User: What is the target?

Expert: It is a peptidoglycan binding-like domain-containing protein from an unclassified Picosynechococcus, possibly just one domain of it.

User: Here is the target sequence: MAPSTTLQYIEGDLMRGQSVRTLQARLNDFRLLDKPIQVDGVFGRETKLAVMSFQEKRGLKMDGIVGTETTKALSR
And the starting binder, an antibody Fv: VH: EVQLQQSGPELVKPGASVKISCKASGYTFTSYDINWMKQSPEKSLEWIGEIDPEDGETTDNQKFKAKATLTVDKSSSTAYMQLKSLTSEDSAVYYCARETLEYWGQGTSVTVSS VL: DIVLTQSPASLAVSLGQRATISCRASESVSGEFRTSLQWYQQKPGQPPKVLIYAASNLESGVPARFSGSGSGTDFSLNIHPVEEDDIAMYFCQQNLQTPLTFGGGTKLEIK

Backbone model:
Amino acid sequence: MAPSTTLQYIEGDLMRGQSVRTLQARLNDFRLLDKPIQVDGVFGRETKLAVMSFQEKRGLKMDGIVGTETTKALSR
Amino acid sequence: EVQLQQSGPELVKPGASVKISCKASGYTFTSYDINWMKQSPEKSLEWIGEIDPEDGETTDNQKFKAKATLTVDKSSSTAYMQLKSLTSEDSAVYYCARETLEYWGQGTSVTVSS
Amino acid sequence: DIVLTQSPASLAVSLGQRATISCRASESVSGEFRTSLQWYQQKPGQPPKVLIYAASNLESGVPARFSGSGSGTDFSLNIHPVEEDDIAMYFCQQNLQTPLTFGGGTKLEIK
């Protein structure tokens, strides 16, 4: 099992990979922005905004960072 | 594939209570809140509240807080709404719906008559 | 509470023509992340069916002759061309803030 990692927007060095694709697909289930985000495995500004919208919906800290609490809320 | 199946029609007398069920299938029950709505002939749809099926926490419309109690049973993937102290004004069709109101149950008719 | 006011209350349209339904919110439903305004169709004896979410996104499986537009407080649902299957009630709904609220509905008929 891969170790748990925090997923976040890093300007100039975007996070990439299957974990980001899985997150993006999951976020789109909640209709968090005006348009679905691209499920491209690249943690860009749109993905950060969708995470913040989800955090608002769940009463979590709206920092756009997918840490332990946000991961738990997404995985329920 | 996602389905919300509600319990059947209720014909009850004033003062009684009813408990309406909403059984979810086709998705992970605990992943999405369940909303409840009332639709009477004279009024538009009204939101009663929502419940988080993971921990049972609710957000209630203050208008219905004394009337309706929302619960869940995770083991059966079923949400419940209990309506108490029924009057003729409670006669309506009641719906459950998934979090963003994209999937709705078929509705449960409650008729309160003396 | 955000009040949603629909107009007209009823609308009769010839087959093949355009139907336009308006929804006005008492305060903006365009939040920081999204416009939280949906459109539903409801036929007699059936639950509501979502047509449009976030003001303008067509729900999967809904015909392209339905479209939504607007932002802030003013929104429209368009049906063009109108078909017999479109006879129904239509209403808007907001979920920007609790309590969630619905418009009073618009009855569409074919004349």
């Amino acid at each position: 099992m891969a170790p748990s990692t925090t997923l976040q927007y890093i300007e100039g060095d975007l996070m990439r990979g299957q974990s980001v694709r899985t997150l993006q697909a999951r976020l789109n289930d909640f209709r968090l922005l005006d348009k679905p985000i691209q499920v491209d495995g690249v943690f860009g500004r749109e993905t950060k905004l969708a995470v913040m919208s989800f955090q608002e919906k769940r009463g979590l800290k709206m920092d756009g960072i997918v840490g332990t609490e946000t991961t738990k809320a997404l995985s329920r | 594939e996602v389905q919300l199946q509600q319990s059947g029609p209720e014909l009850v007398k004033p003062g009684a209570s009813v408990k309406i069920s909403c059984k979810a299938s086709g998705y992970t029950f605990t992943s999405y809140d369940i909303n409840w709505m009332k639709q009477s002939p004279e009024k538009s749809l009204e939101w009663i509240g929502e419940i988080d099926p993971e921990d049972g926490e609710t957000t209630d419309n203050q208008k219905f807080k004394a009337k309706a109690t929302l619960t869940v049973d995770k083991s059966s993937s079923t949400a419940y709404m209990q309506l108490k102290s029924l009057t003729s004004e409670d006669s309506a069709v009641y719906y459950c719906a998934r979090e963003t109101l994209e999937y709705w149950g078929q509705g449960t008719s409650v008729t309160v008559s003396s | 509470d955000i009040v949603l006011t629909q107009s007209p209350a009823s609308l009769a349209v010839s087959l093949g023509q355009r139907a336009t339904i308006s929804c006005r919110a008492s305060e903006s439903v365009s939040g920081e992340f999204r416009t939280s305004l949906q459109w539903y169709q409801q036929k007699p004896g059936q639950p509501p069916k979502v047509l449009i979410y976030a003001a303008s996104n067509l729900e999967s499986g809904v015909p392209a002759r339905f479209s939504g537009s607007g932002s802030g407080t003013d929104f429209s649902l368009n049906i063009h061309p109108v078909e017999e299957d479109d006879i129904a009630m239509y209403f808007c709904q907001q979920n920007l803030q609790t309590p969630l609220t619905f418009g009073g509905g618009t009855k569409l008929e074919i004349k």
Where is the site?

Expert: It spans helices and loops, mixing basic residues such as Lys57, Arg58 and Arg76 with nonpolar ones such as Phe30, Met52 and Met62. Binder residues are marked HC (heavy chain) or LC (light chain); unmarked residues are the target's, and each chain is numbered sequentially. Every structure and change in binding here is computed, not measured. Each mutant is compared with the template, the best design so far.

User: HC Glu99 touches Phe30 and forms salt bridges with Lys57 and Arg58. LC Arg34, near Lys57, touches Leu32 and Leu33 and hydrogen-bonds to Ser53. Any binding benefit from HC E99D + LC R34E?

Expert: None. It's a large predicted liability, with no reliable pose. The shorter acid may reach less well, or the new glutamate may be repelled by Asp34 and Glu56; this pair cannot separate the two.

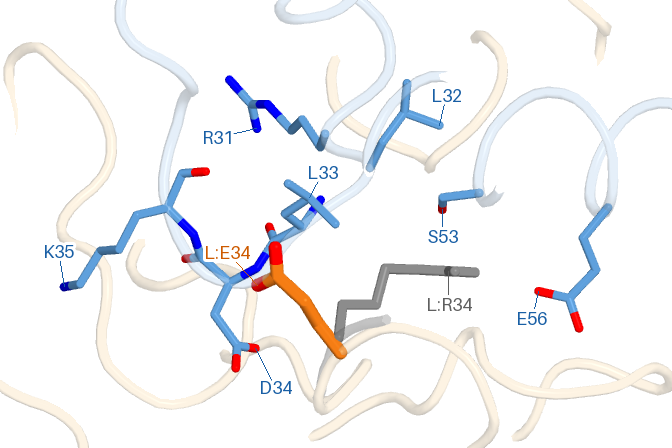
LC R34E laid onto the template's pose near Leu33, Asp34 and Ser53, with the old side chain gray, the new orange and target residues blue. Here and below, any dashes link polar atoms that lie close in one sampled model; the text goes by what most predictions agree on, which may be fewer bonds.

User: HC Thr28 grazes Arg76, HC Asp52 pairs with it, and LC Asn57 hydrogen-bonds to Lys35 and the Asp34 backbone. Is HC T28Q + HC D52Y + LC N57W a gain, a loss or neutral?

Expert: Neutral, as predicted, so the template stays. The glutamine hydrogen-bonds to Ser75, the tyrosine meets Arg58, and the tryptophan lies against Arg31, Asp34, Lys35 and Pro36. These contacts may offset the lost polar ones.

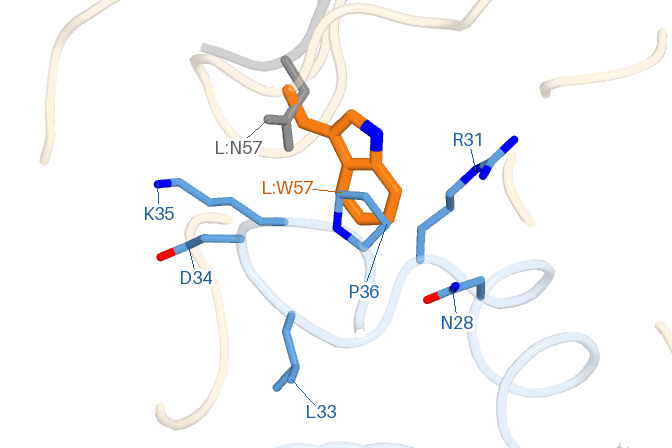
LC N57W with Arg31, Asp34, Lys35 and Pro36.

User: Might HC E99I, replacing the acid that meets Phe30, Lys57 and Arg58, bind more poorly?

Expert: Yes, poorer binding is expected, and the pose is uncertain. Isoleucine cannot form salt bridges, which probably matters beside these basic residues.

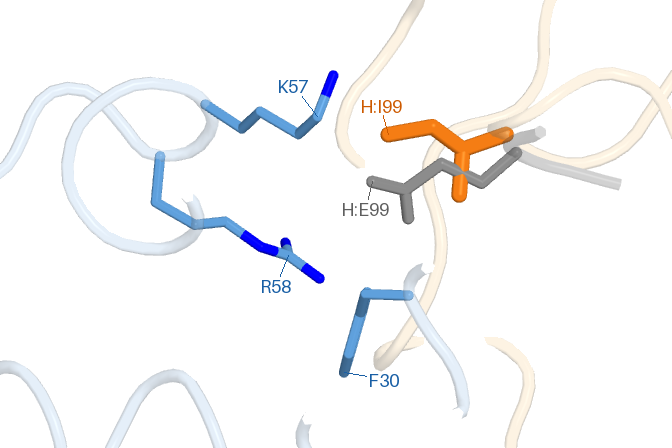
HC E99I with Phe30, Lys57 and Arg58.

User: HC Tyr32 hydrogen-bonds to Arg26 and Asp29 and rests against Asp29 and Phe30. Will the target be bound less tightly after HC Y32F + HC E99D, which also shortens that acid?

Expert: No, more tightly by prediction, and this becomes the template. The phenylalanine keeps the ring contacts without the hydrogen bonds, while the aspartate pairs only with Lys57. The contacts don't explain the gain. Since HC E99D is tolerated here, LC R34E looks the likelier cause of the first mutant's loss.

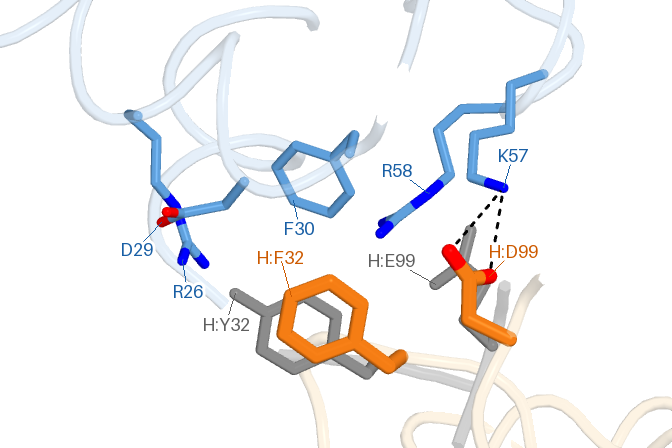
HC Y32F + HC E99D with Arg26, Asp29, Phe30, Lys57 and Arg58.

User: HC Asp52 pairs with Arg76, LC Ala54 brushes Asp34, and LC Phe33 sits against Leu33, Met52, Ser53, Glu56 and Met62. Does binding survive HC D52N + LC F33G + LC A54P intact?

Expert: No, it is predicted to weaken greatly, and no dependable pose emerges. Losing the charge, losing the ring or constraining CDR-L2 with proline could each contribute.

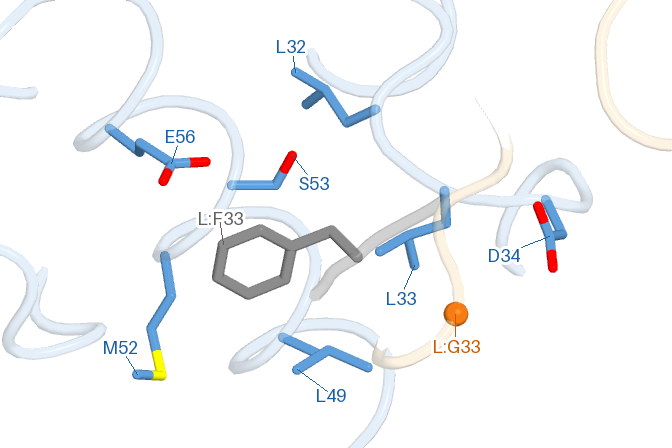
LC F33G laid onto the template's pose near Leu33, Met52, Ser53 and Glu56.

User: LC Tyr53, in the framework, leans on Arg31. Does LC F33L + LC Y53L, which also alters the ring beside Met52, bind more tightly than the template?

Expert: No; predicted binding is far weaker, without a trustworthy pose. Leucine stays hydrophobic but lacks a flat aromatic face, which either position might need.

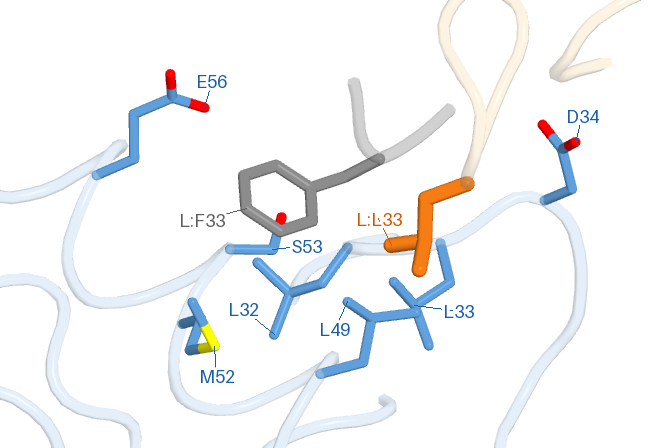
LC F33L laid onto the template's pose near Leu33, Met52, Ser53 and Glu56.

User: HC Ser31 hydrogen-bonds to Arg26 and, through its backbone, Arg58. LC Glu32 lies near Glu56, and LC Asn57 bonds to the Asp34 backbone. Any benefit from HC S31N + LC E32L + LC N57T?

Expert: Yes, a predicted benefit, making this the template. The asparagine keeps the Arg58 link and trades Arg26 for the Arg76 backbone. The leucine grazes Glu56 and Met62, and the threonine preserves the Asp34 bond. Relief of acid–acid repulsion may help, though no substitution is isolated.

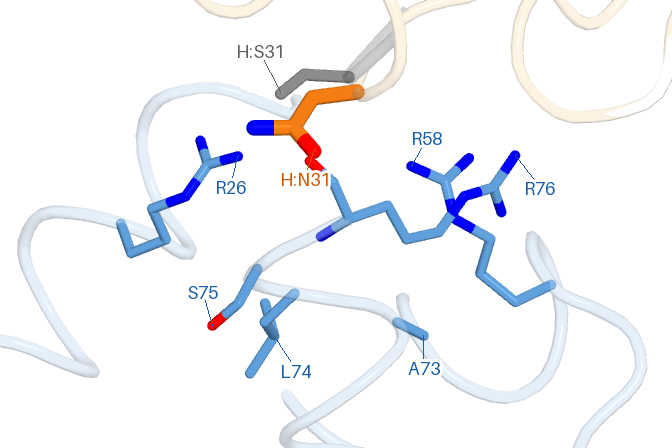
HC S31N with Arg26, Arg58 and Arg76.

User: HC Asp99 pairs with Lys57. How would you label HC D99V: gain, loss or neutral?

Expert: A large predicted loss, with no settled pose. As with isoleucine, a branched hydrocarbon probably leaves Lys57 without a charge partner.

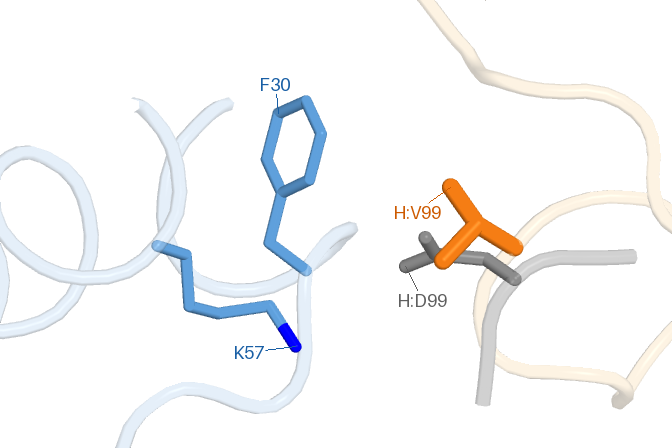
HC D99V with Phe30 and Lys57.

User: Might HC D99E, lengthening that partner of Lys57 again, bind more poorly?

Expert: No; it should bind better, and it becomes the template. Glutamate pairs with Lys57 and Arg58 and touches Phe30, so its extra reach probably helps. HC Thr100 also meets Phe30, while HC Thr30 and HC Asp33 engage Arg76. In hindsight, HC Y32F likely drove the earlier paired gain, though the background has changed.

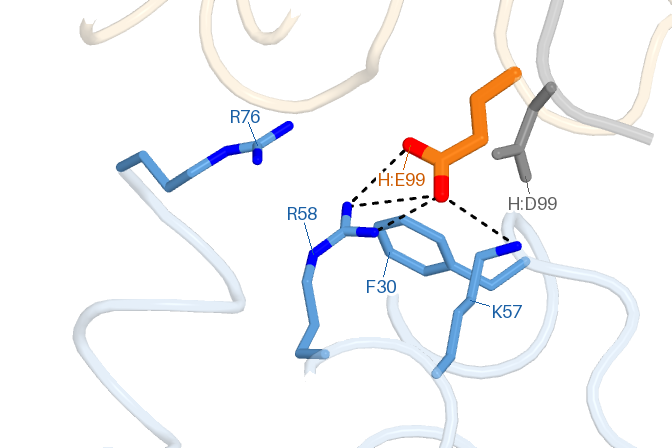
HC D99E with Phe30, Lys57, Arg58 and Arg76.

User: HC Glu102 only skims Asp29 and Arg31. Will the target be bound less tightly after HC E102Q?

Expert: No, about equally tightly in the model, so the template stands. Glutamine rests against Arg31, while HC Thr100 loses Phe30. Charge seems unimportant at this peripheral position.

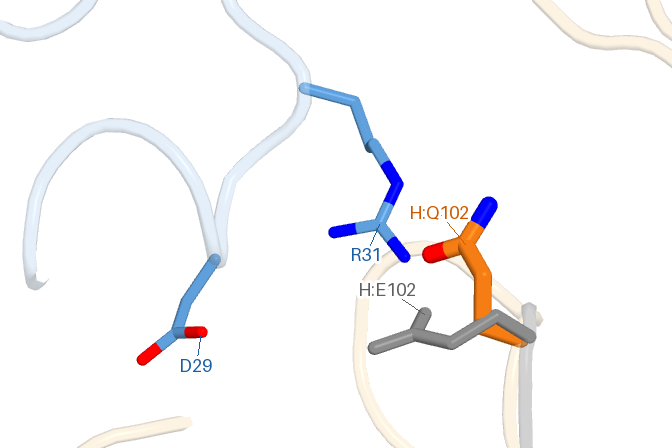
HC E102Q with Asp29 and Arg31.

User: LC Thr57 hydrogen-bonds to the Asp34 backbone. Does binding survive LC T57H intact?

Expert: Yes, it is predicted intact, with no gain to carry forward. Histidine gives up the bond and lies against Lys35 and Pro36, much as tryptophan did, apparently an even trade.

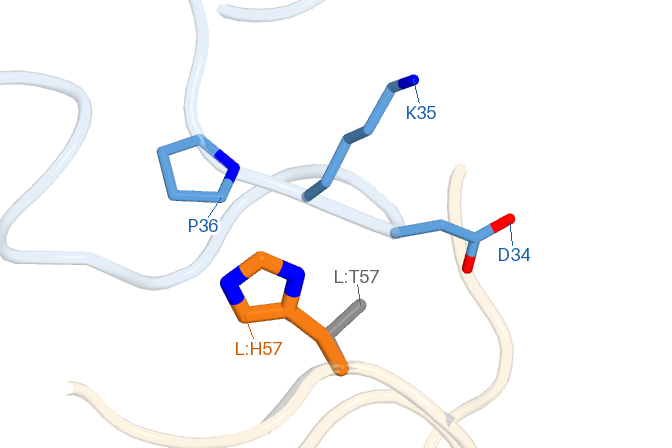
LC T57H with Asp34, Lys35 and Pro36.

User: HC Thr100 touches Phe30. Does HC T100N bind more tightly than the template?

Expert: No, predicted binding is essentially unchanged, and threonine stays. Asparagine hydrogen-bonds to Lys57 and the Phe30 backbone and touches Arg31, but HC Glu99 loses Phe30. The new bonds may merely repay lost packing and displaced water.

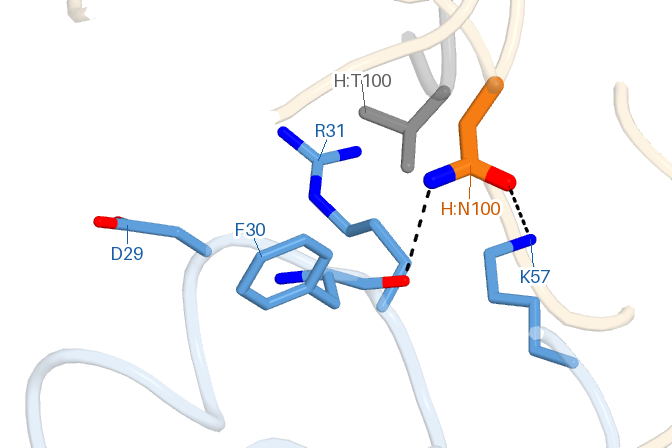
HC T100N with Phe30, Arg31 and Lys57.

User: LC Phe33 now contacts Met52, Ser53, Glu56 and Met62. Any benefit from LC F33L alone?

Expert: None. It's a major liability in the prediction. Leucine keeps Met52 and Ser53 but loses Glu56 and Met62, suggesting that the ring is needed to span this patch. This substitution could by itself account for the loss in the double-leucine mutant.

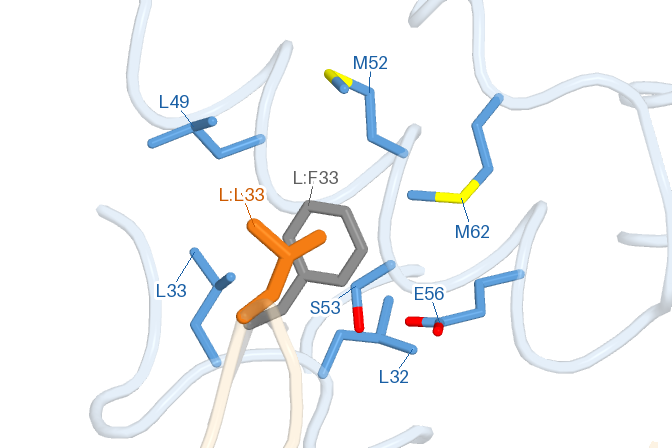
LC F33L with Met52, Ser53, Glu56 and Met62.

User: HC Glu54 lies against Arg76. Is HC E54S a gain, a loss or neutral?

Expert: A predicted gain, and the new template. Serine still touches Arg76, so the contacts offer no explanation. Perhaps the glutamate, which made no salt bridge, was costly to hold in place.

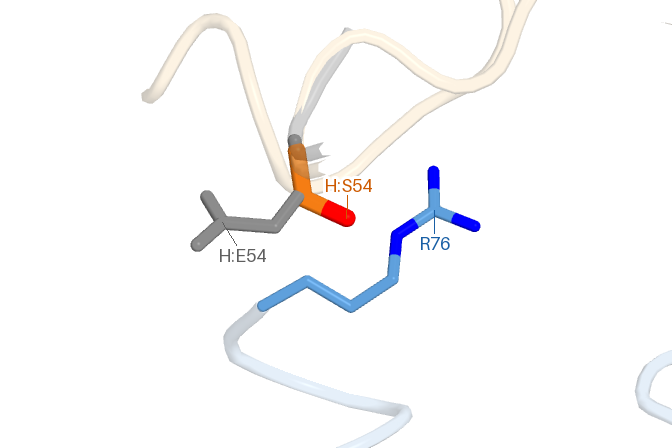
HC E54S with Arg76.

User: Might LC F33K, replacing the ring against Met52, Ser53, Glu56 and Met62, bind more poorly?

Expert: Yes, poorer binding is expected. Lysine keeps Met52 and Ser53 and forms a salt bridge with Glu56, but loses Met62. That bridge may explain why the loss is milder than with leucine, yet it doesn't seem to replace the ring.

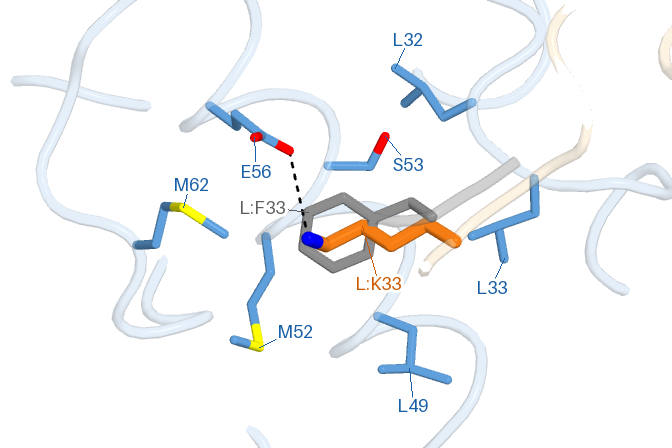
LC F33K with Met52, Ser53, Glu56 and Met62.

User: HC Phe32 touches Asp29 and Phe30, and HC Thr100 touches Phe30 and Arg31. Will the target be bound less tightly after HC F32V + HC T100W?

Expert: Yes, far less tightly by prediction. Valine retains only Phe30. Tryptophan adds Lys57 and a bond to the Phe30 backbone, but HC Thr30 and HC Asn31 lose their bonds to the Arg76 backbone. Either the smaller residue or the bulkier one might shift CDR-H1.

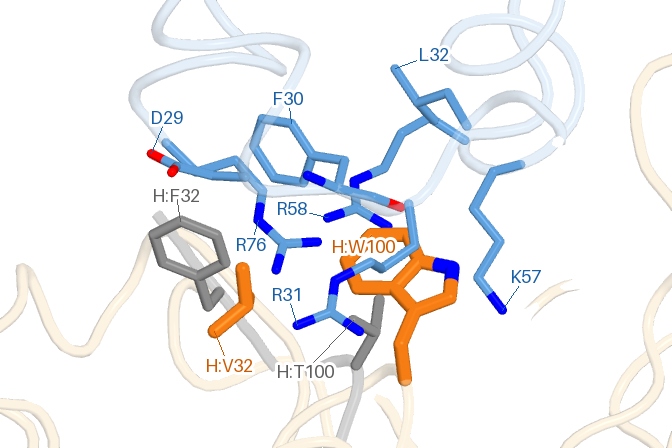
HC F32V + HC T100W with Asp29, Phe30, Arg31, Lys57 and Arg76.

User: HC Asp52 lies against Arg76 and forms a salt bridge with it. Does binding survive HC D52W intact?

Expert: No, it weakens sharply in the model. Tryptophan touches Arg58 and Arg76, but the bridge disappears, as do the links from HC Thr30, HC Asn31 and HC Asp33 to Arg76. Its bulk probably disrupts that network. Tyrosine was tolerated earlier, but alongside other substitutions and before the network had fully formed.

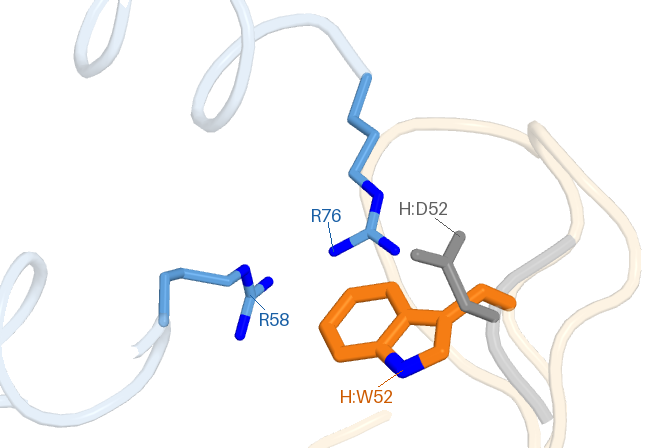
HC D52W with Arg58 and Arg76.

User: Which design is best overall?

Expert: The template from the HC E54S step, predicted to bind far better than the start, with a confidently modelled interface. It carries HC S31N + HC Y32F + HC E54S + LC E32L + LC N57T.
Its sequence is: VH: EVQLQQSGPELVKPGASVKISCKASGYTFTNFDINWMKQSPEKSLEWIGEIDPSDGETTDNQKFKAKATLTVDKSSSTAYMQLKSLTSEDSAVYYCARETLEYWGQGTSVTVSS VL: DIVLTQSPASLAVSLGQRATISCRASESVSGLFRTSLQWYQQKPGQPPKVLIYAASTLESGVPARFSGSGSGTDFSLNIHPVEEDDIAMYFCQQNLQTPLTFGGGTKLEIK

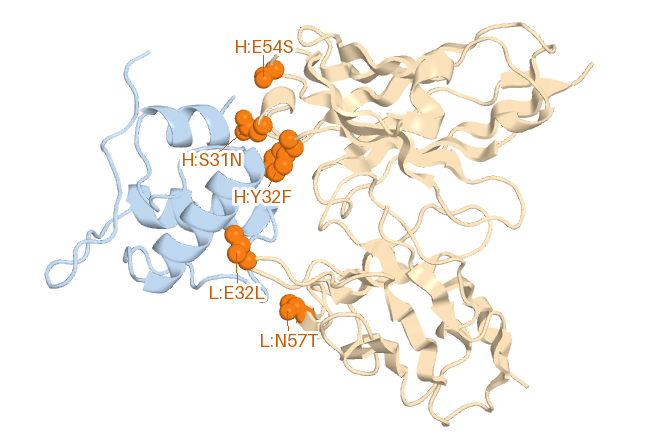
The final complex, with the target pale blue, the binder pale orange and side chains that differ from the start as orange spheres.

User: What does this target want from a binder?

Expert: The predictions favor an acid at HC 99, preferably glutamate, reaching Lys57 and Arg58, and phenylalanine at LC 33 spanning Met52 to Met62. Around Arg76 they favor aspartates at HC 33 and HC 52, hydrogen bonds from CDR-H1, and serine over glutamate at HC 54. With less certainty, since these were changed only in combination, they favor phenylalanine at HC 32 against Phe30, arginine at LC 34 and an uncharged LC 32 near Glu56.

LC 57 and HC 102 look tolerant, and HC 100 accepts threonine or asparagine. The predictions argue against branched hydrophobic residues at HC 99, losing the ring at LC 33, and tryptophan at HC 52.